# An antibody against a helical face of dihydroneopterin aldolase/epimerase

This site asked an antibody to handle two kinds of chemistry at once: aromatic and aliphatic side chains that favor burial, and nearby carboxylates that are costly to strip of water. It lay on a mostly helical surface of a dihydroneopterin aldolase/epimerase domain-containing protein from Candidatus Mesenet.

Target sequence: MQKIRIKNLPAYAKIGCYNWEKVITQKLLITVIISINVGAANINAPVVDYYEFSQDIKSFAQGCECNFLEEMAKKLLDYIMLNDKILHCYLQILKPSALDGVGEVSVIIEK

Starting antibody Fv: VH: DVQLQESGPSLVKPSQTLSLTCSVTGDSLTRGRSSWIRKFPGNRLEYMGYVYYSGSYGYNPSLKSRISITRDTSKNQYYLDLNSVTTEDTATYYCANNDDGYWGQGTLVTVSA VL: DIVLTQSPATLSVTPGNSVSLSCRASQSLQFAVHWYQQKSHESPRLLIKFASQLESGIPSRFSGSGSGTDFTLSINSVETEDFGMYFCQQGVPGSRTFGGGTKLEIK

Every structure and every effect on binding described here was computed, not measured. Numbering is sequential along each chain. Antibody residues are marked heavy or light, and unmarked residues belong to the target. Each trial began from the best design so far, called the template.

## CDR-H1 and the light-chain face over Phe60

The first trial, heavy p.Gly32Asn, changed a CDR-H1 glycine that made no persistent contact. With this swap, the antibody was predicted to bind much like the template. The asparagine found no partner either and was not kept.

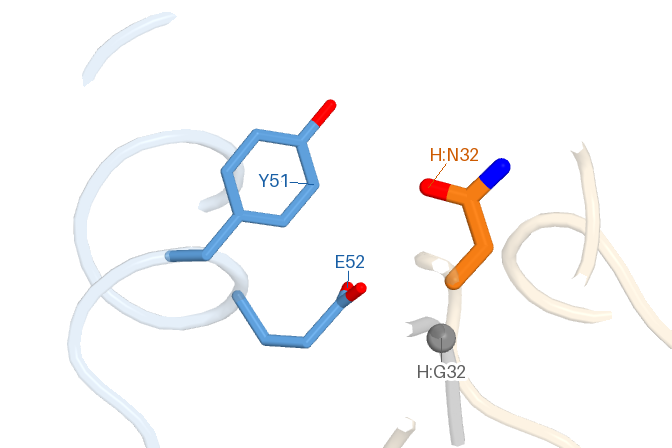
Heavy p.Gly32Asn near Tyr51 and Glu52, with the old residue gray, the new one orange and target residues blue. These views use one predicted model apiece and draw its polar contacts as dashes; only those that persist from model to model count as bonds in the text.

Light p.Phe31Met replaced a CDR-L1 ring lying against Phe60, Gly63 and Cys64. It left the modelled antibody about as sticky as before and was set aside. Methionine retained only Phe60, and the light Gly91 backbone lost its hydrogen bond to Tyr79, so the contacts did not explain the tolerance.

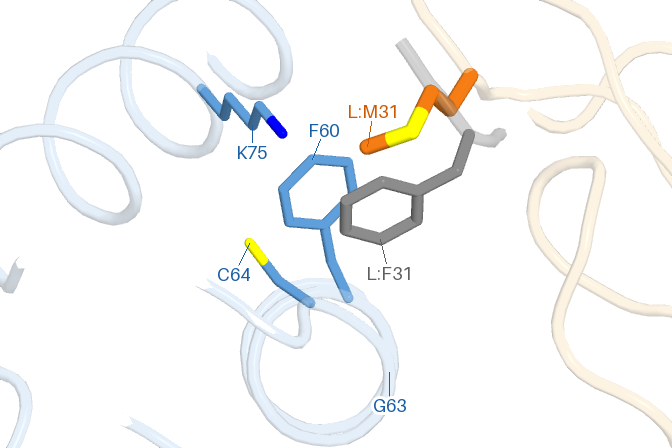
Light p.Phe31Met beside Phe60, Gly63 and Cys64.

Light p.Gln30Ile/p.Phe31Ile/p.Gln53Asn changed that ring again, along with a glutamine resting on Phe60 and a CDR-L2 glutamine that touched Gly63 and hydrogen-bonded to the Ser59 backbone. Predicted binding improved, and this became the template. Light Ile30 reached Phe60, Lys75, Asp78 and Tyr79, light Ile31 kept the ring's partners, and light Asn53 only grazed the surface. Broader nonpolar packing plausibly outweighed the lost hydrogen bond, though no mutation was tested alone.

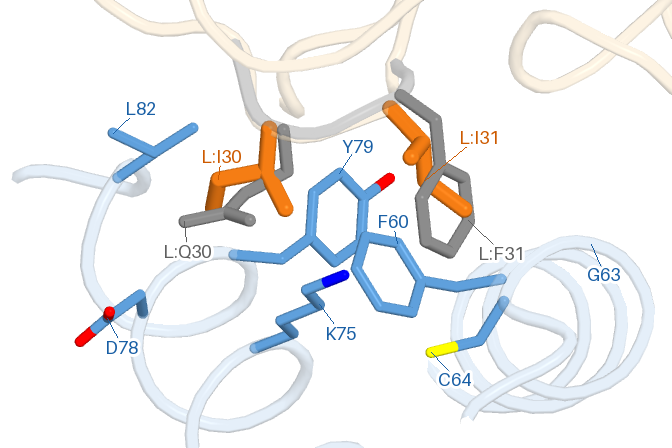
Light p.Gln30Ile/p.Phe31Ile with Phe60, Lys75, Asp78 and Tyr79.

Next, heavy p.Tyr57Phe was combined with light p.Ile30Asp/p.Val92Ile. The tyrosine had brushed Ala45, the isoleucine held the patch just described, and the valine touched Leu82. The complex was expected to be far weaker. Heavy Phe57 met Asn44 and Ala45, and light Ile92 stayed on Leu82. Light Asp30 kept Phe60 and formed a salt bridge with Lys75, but left Asp78 and Tyr79. Placing a carboxylate against a greasy patch near Asp78 was my main suspect.

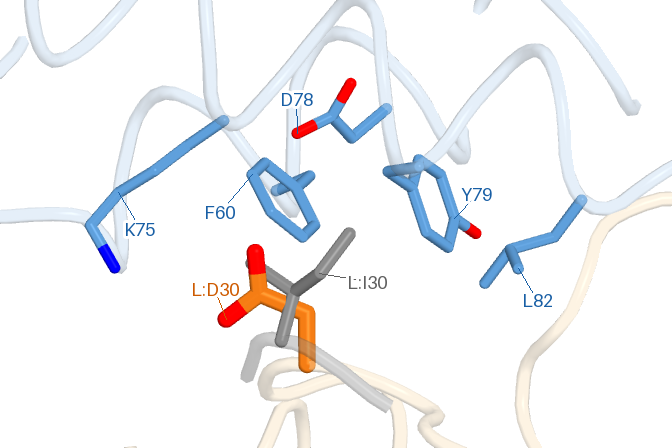
Light p.Ile30Asp among Phe60, Lys75, Asp78 and Tyr79.

## The heavy chain at Tyr51 and Glu52

Heavy p.Ser54Thr added a methyl group to a CDR-H2 serine that skimmed Asp49. It was predicted to benefit binding and was carried forward. The threonine and heavy Ser56 settled against Tyr51, heavy Tyr52 exchanged Asp49 for Gln55, and light Phe50 exchanged Tyr79 for Gly63. Covering the Tyr51 ring may have repaid the loss of a salt bridge between heavy Arg33 and Glu52.

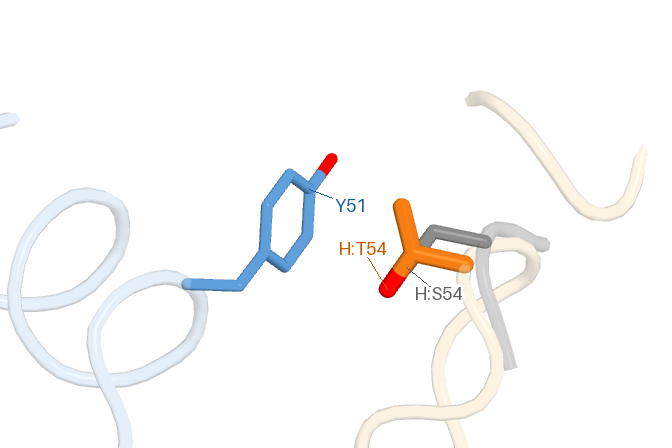
Heavy p.Ser54Thr beside Tyr51, with the old antibody laid onto the new pose.

Heavy p.Arg33Ile removed that CDR-H1 arginine, by then only in glancing contact with Asp56. The antibody ended up a weaker predicted binder. The pose shifted, the isoleucine hardly reached Glu52, and heavy Tyr50 lost its hydrogen bond to that glutamate. A positive charge may have helped orient the antibody over this acidic stretch even without a steady salt bridge.

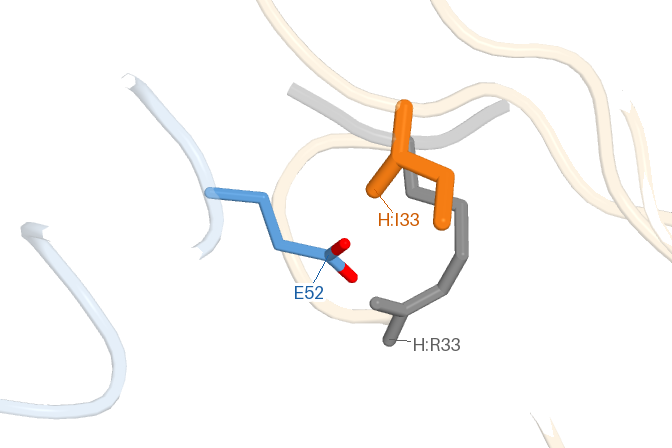
Heavy p.Arg33Ile near Glu52, with the old antibody laid onto the new pose.

## Around Tyr79 and the edges of the site

Heavy p.Tyr57Lys came with light p.Ile30Val/p.Ile31Asn. The tyrosine had grazed Asp49, both isoleucines touched Phe60, and light Ile30 also covered Lys75, Asp78 and Tyr79. The set rendered the modelled antibody less sticky. The lysine stayed marginal, light Val30 touched only Asp78 and Leu82, and light Asn31 put an amide against Phe60. Poorer hydrophobic coverage was a reasonable explanation.

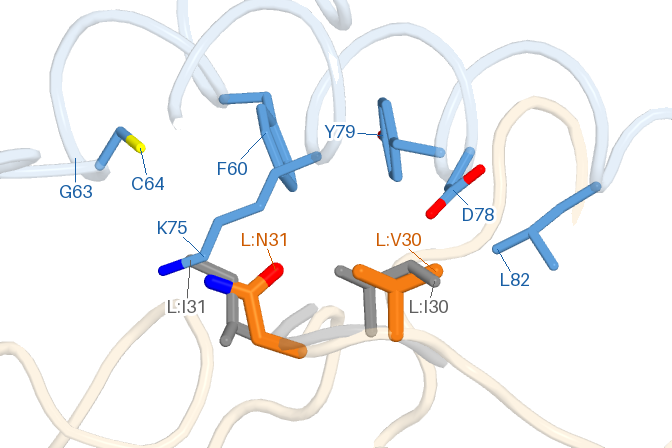
Light p.Ile30Val/p.Ile31Asn with Phe60, Asp78, Tyr79 and Leu82.

Light p.Ser28Phe enlarged a CDR-L1 residue that just reached Leu82. By prediction, it severely impaired binding. No reliable pose emerged, so contacts could not supply a reason.

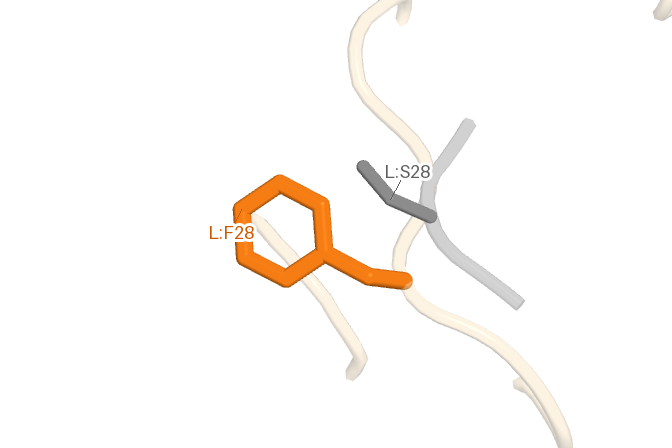
Light p.Ser28Phe, with no target residue close enough to draw.

Light p.Gly91Pro altered the CDR-L3 glycine whose backbone hydrogen-bonded to Tyr79. It was expected to weaken the complex greatly, and the antibody could not be placed with confidence. Proline lacks an amide hydrogen and restricts backbone angles, either of which could have disturbed that interaction.

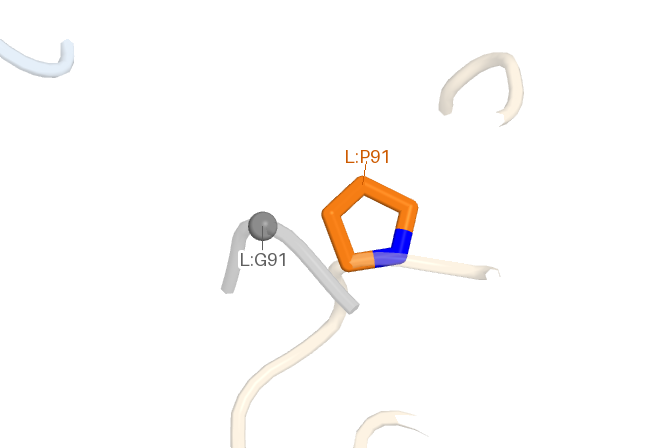
Light p.Gly91Pro, with no target residue within drawing range.

Heavy p.Tyr53Phe took the hydroxyl from a CDR-H2 ring at the fringe of Tyr51. It was predicted to be roughly neutral, and the template stood. Phenylalanine made the same faint contact, suggesting that the hydroxyl contributed little.

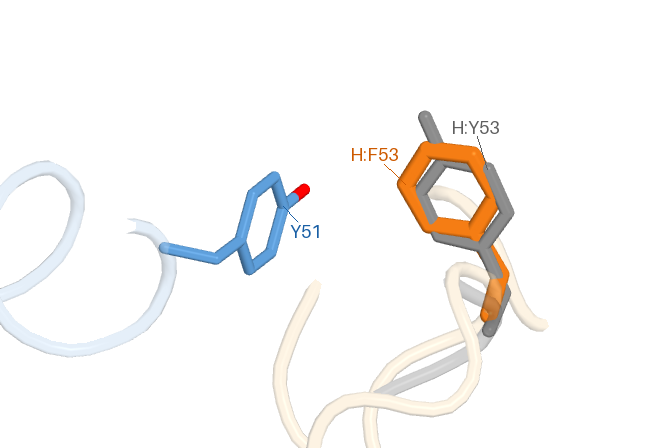
Heavy p.Tyr53Phe beside Tyr51.

Light p.Ile31Pro replaced a side chain resting on Phe60. This swap gave a far weaker predicted binder, with no trustworthy pose. Since phenylalanine and methionine had been interchangeable here, I suspected proline's constraint on the CDR-L1 backbone.

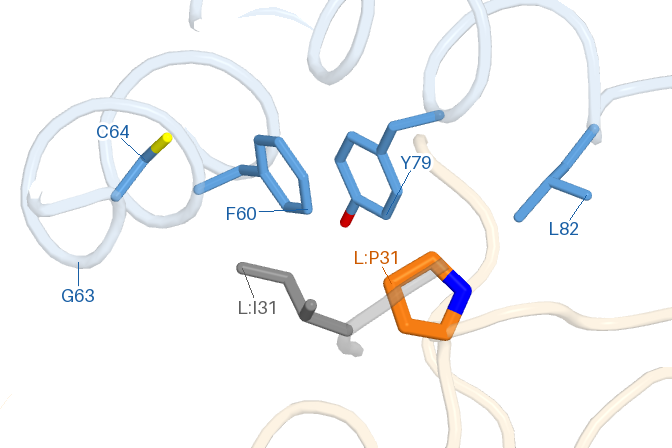
Light p.Ile31Pro with Phe60, Gly63 and Cys64.

## The light-chain loops and the acidic helix

Light p.Gly94Lys introduced a charge where CDR-L3 skirted Glu52 and Asp56. It made the modelled antibody stickier and entered the template. The lysine merely brushed Glu52. Heavy Tyr53 replaced heavy Ser56 against Tyr51, while light Arg96 lost a salt bridge to Glu52 and light Asn53 a hydrogen bond to the Gly63 backbone. These contacts did not explain the gain, though longer-range attraction to the carboxylates might.

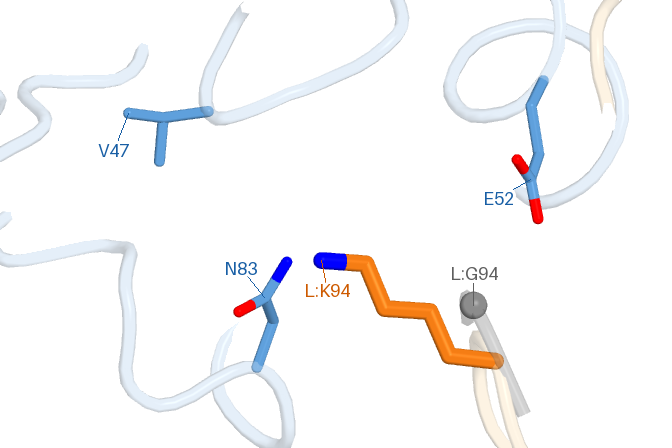
Light p.Gly94Lys with Val47, Glu52 and Asn83.

Light p.Phe50Ile changed a CDR-L2 ring spanning Ser59, Phe60 and Gly63. It made little difference to computed binding and was not adopted. Isoleucine held only Gly63, and light Arg96 lost Asp56, but heavy Arg33 gained salt bridges to Glu52 and Asp56, perhaps in compensation.

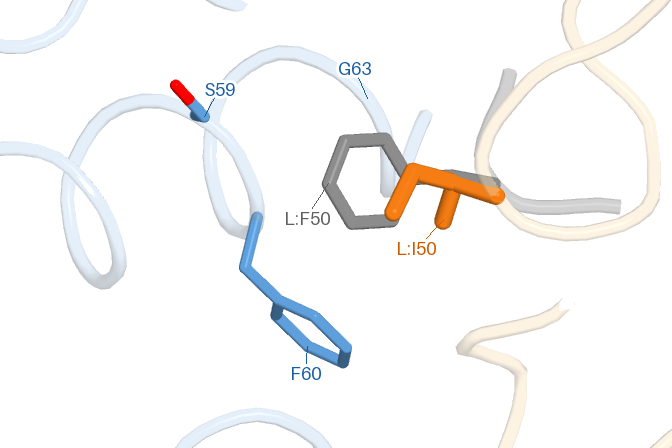
Light p.Phe50Ile beside Ser59, Phe60 and Gly63.

Light p.Ser28Met revisited the serine bordering Leu82. The complex was expected to weaken. Methionine found no lasting contact, light Ile30 lost Lys75, and light Ile31 lost Cys64, although the heavy chain gained polar contacts. Together with the phenylalanine result, this suggested that hydrophobic bulk here unsettled CDR-L1.

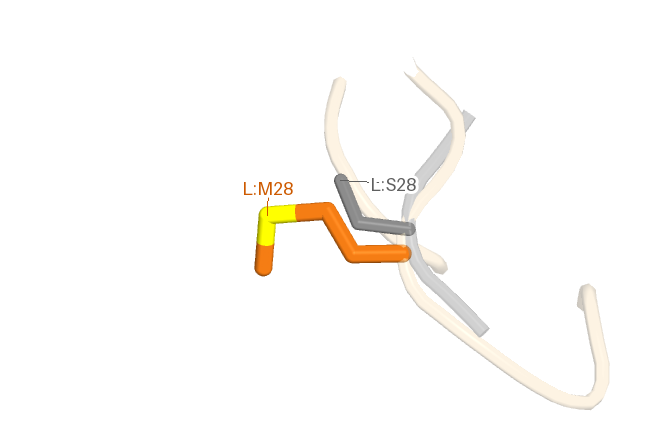
Light p.Ser28Met, with the old antibody laid onto the new pose and no target residue near enough to draw.

## CDR-H2 and the light-chain packing surface

Heavy p.Tyr50His/p.Thr54Ser/p.Tyr57Arg changed, respectively, a hydrogen-bond partner of Glu52, the threonine on Tyr51 and a ring grazing Glu52. The combination was predicted to be about neutral and was not kept. Histidine preserved the hydrogen bond, serine still touched Tyr51, and arginine hovered by Asp49 and Glu52. Because threonine had earlier outperformed serine, opposing effects may have cancelled.

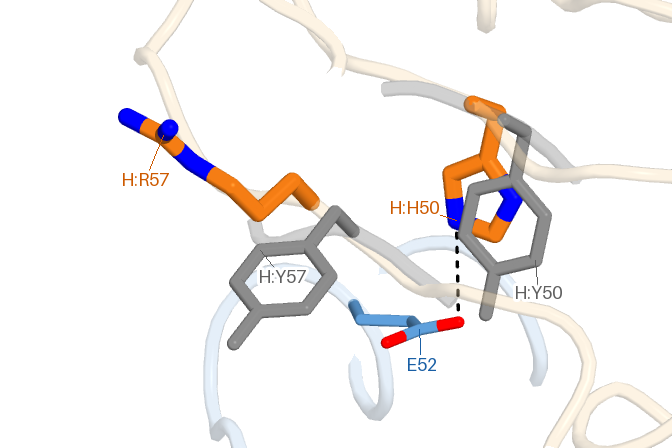
Heavy p.Tyr50His/p.Tyr57Arg near Glu52.

Light p.Ile30Val/p.Ile31Phe/p.Pro93Lys replaced one isoleucine then on Lys75 and Asp78, another on Phe60 and Cys64, and a proline on Tyr79. The antibody ended up weaker in the prediction. Both new CDR-L1 residues touched more of the target, but light Lys93 had no steady partner and light Arg96 lost its salt bridge to Asp56. The CDR-L3 losses may have dominated.

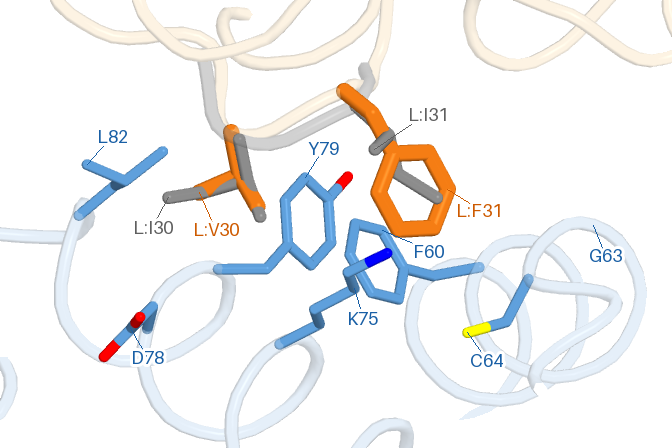
Light p.Ile30Val/p.Ile31Phe with Phe60, Cys64, Lys75 and Tyr79.

Heavy p.Tyr50Val/p.Tyr52Ile was paired with light p.Phe50Tyr. Heavy Tyr50 had hydrogen-bonded to Glu52, heavy Tyr52 lay across Tyr51, Glu52 and Gln55, and light Phe50 covered Ser59, Phe60 and Gly63. The modelled antibody became far less sticky. Heavy Val50 lost contact, heavy Ile52 touched only Asp49 and Glu52, and light Arg96 let go of Asp56. Light Tyr50 kept its packing and added a hydrogen bond to Ser59, so the missing heavy-chain rings seemed the likelier cause.

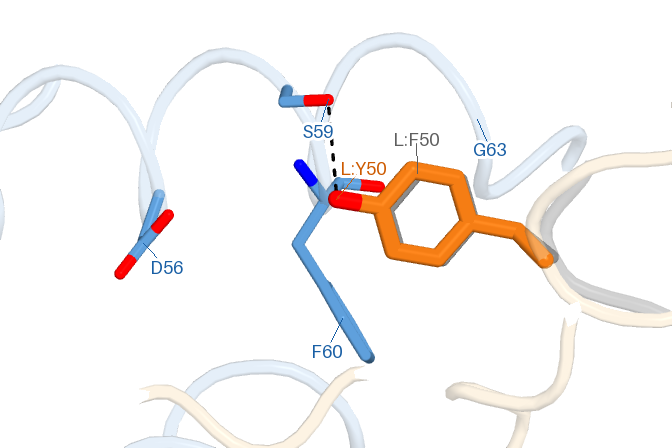
Light p.Phe50Tyr with Asp56, Ser59, Phe60 and Gly63.

## The whole interface

The best design carried light p.Gln30Ile/p.Phe31Ile/p.Gln53Asn/p.Gly94Lys and heavy p.Ser54Thr. It had a confidently modelled interface and was predicted to bind far better than the starting antibody.

Its sequence: VH: DVQLQESGPSLVKPSQTLSLTCSVTGDSLTRGRSSWIRKFPGNRLEYMGYVYYTGSYGYNPSLKSRISITRDTSKNQYYLDLNSVTTEDTATYYCANNDDGYWGQGTLVTVSA VL: DIVLTQSPATLSVTPGNSVSLSCRASQSLIIAVHWYQQKSHESPRLLIKFASNLESGIPSRFSGSGSGTDFTLSINSVETEDFGMYFCQQGVPKSRTFGGGTKLEIK

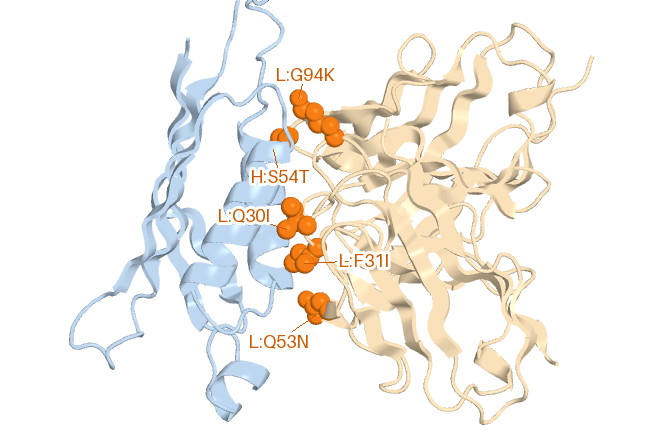
The final complex, with the target pale blue, the antibody pale orange and mutated side chains as orange spheres.

Over the hydrophobic patch, the predictions favored nonpolar side chains at light 30, against Lys75 and Asp78, and at light 31, against Phe60 and Cys64. Light 50 accepted either phenylalanine or isoleucine. Tyr79 was held by light Ala32, light Pro93 and the light Gly91 backbone, with light Val92 on Leu82.

Along the acidic helix, they favored a hydrogen-bonding ring at heavy 50 for Glu52, with heavy Tyr52 and heavy Thr54 covering Tyr51. They also favored positive charge nearby, from heavy Arg33 and light Lys94, while light Arg96 paired with Asp56.

They argued against proline at light 31 or light 91 and against large hydrophobic residues at light 28. Less certainly, since these mutations came in groups, they disfavored aspartate at light 30, asparagine at light 31, lysine at light 93 and aliphatic replacements for heavy Tyr50 and heavy Tyr52.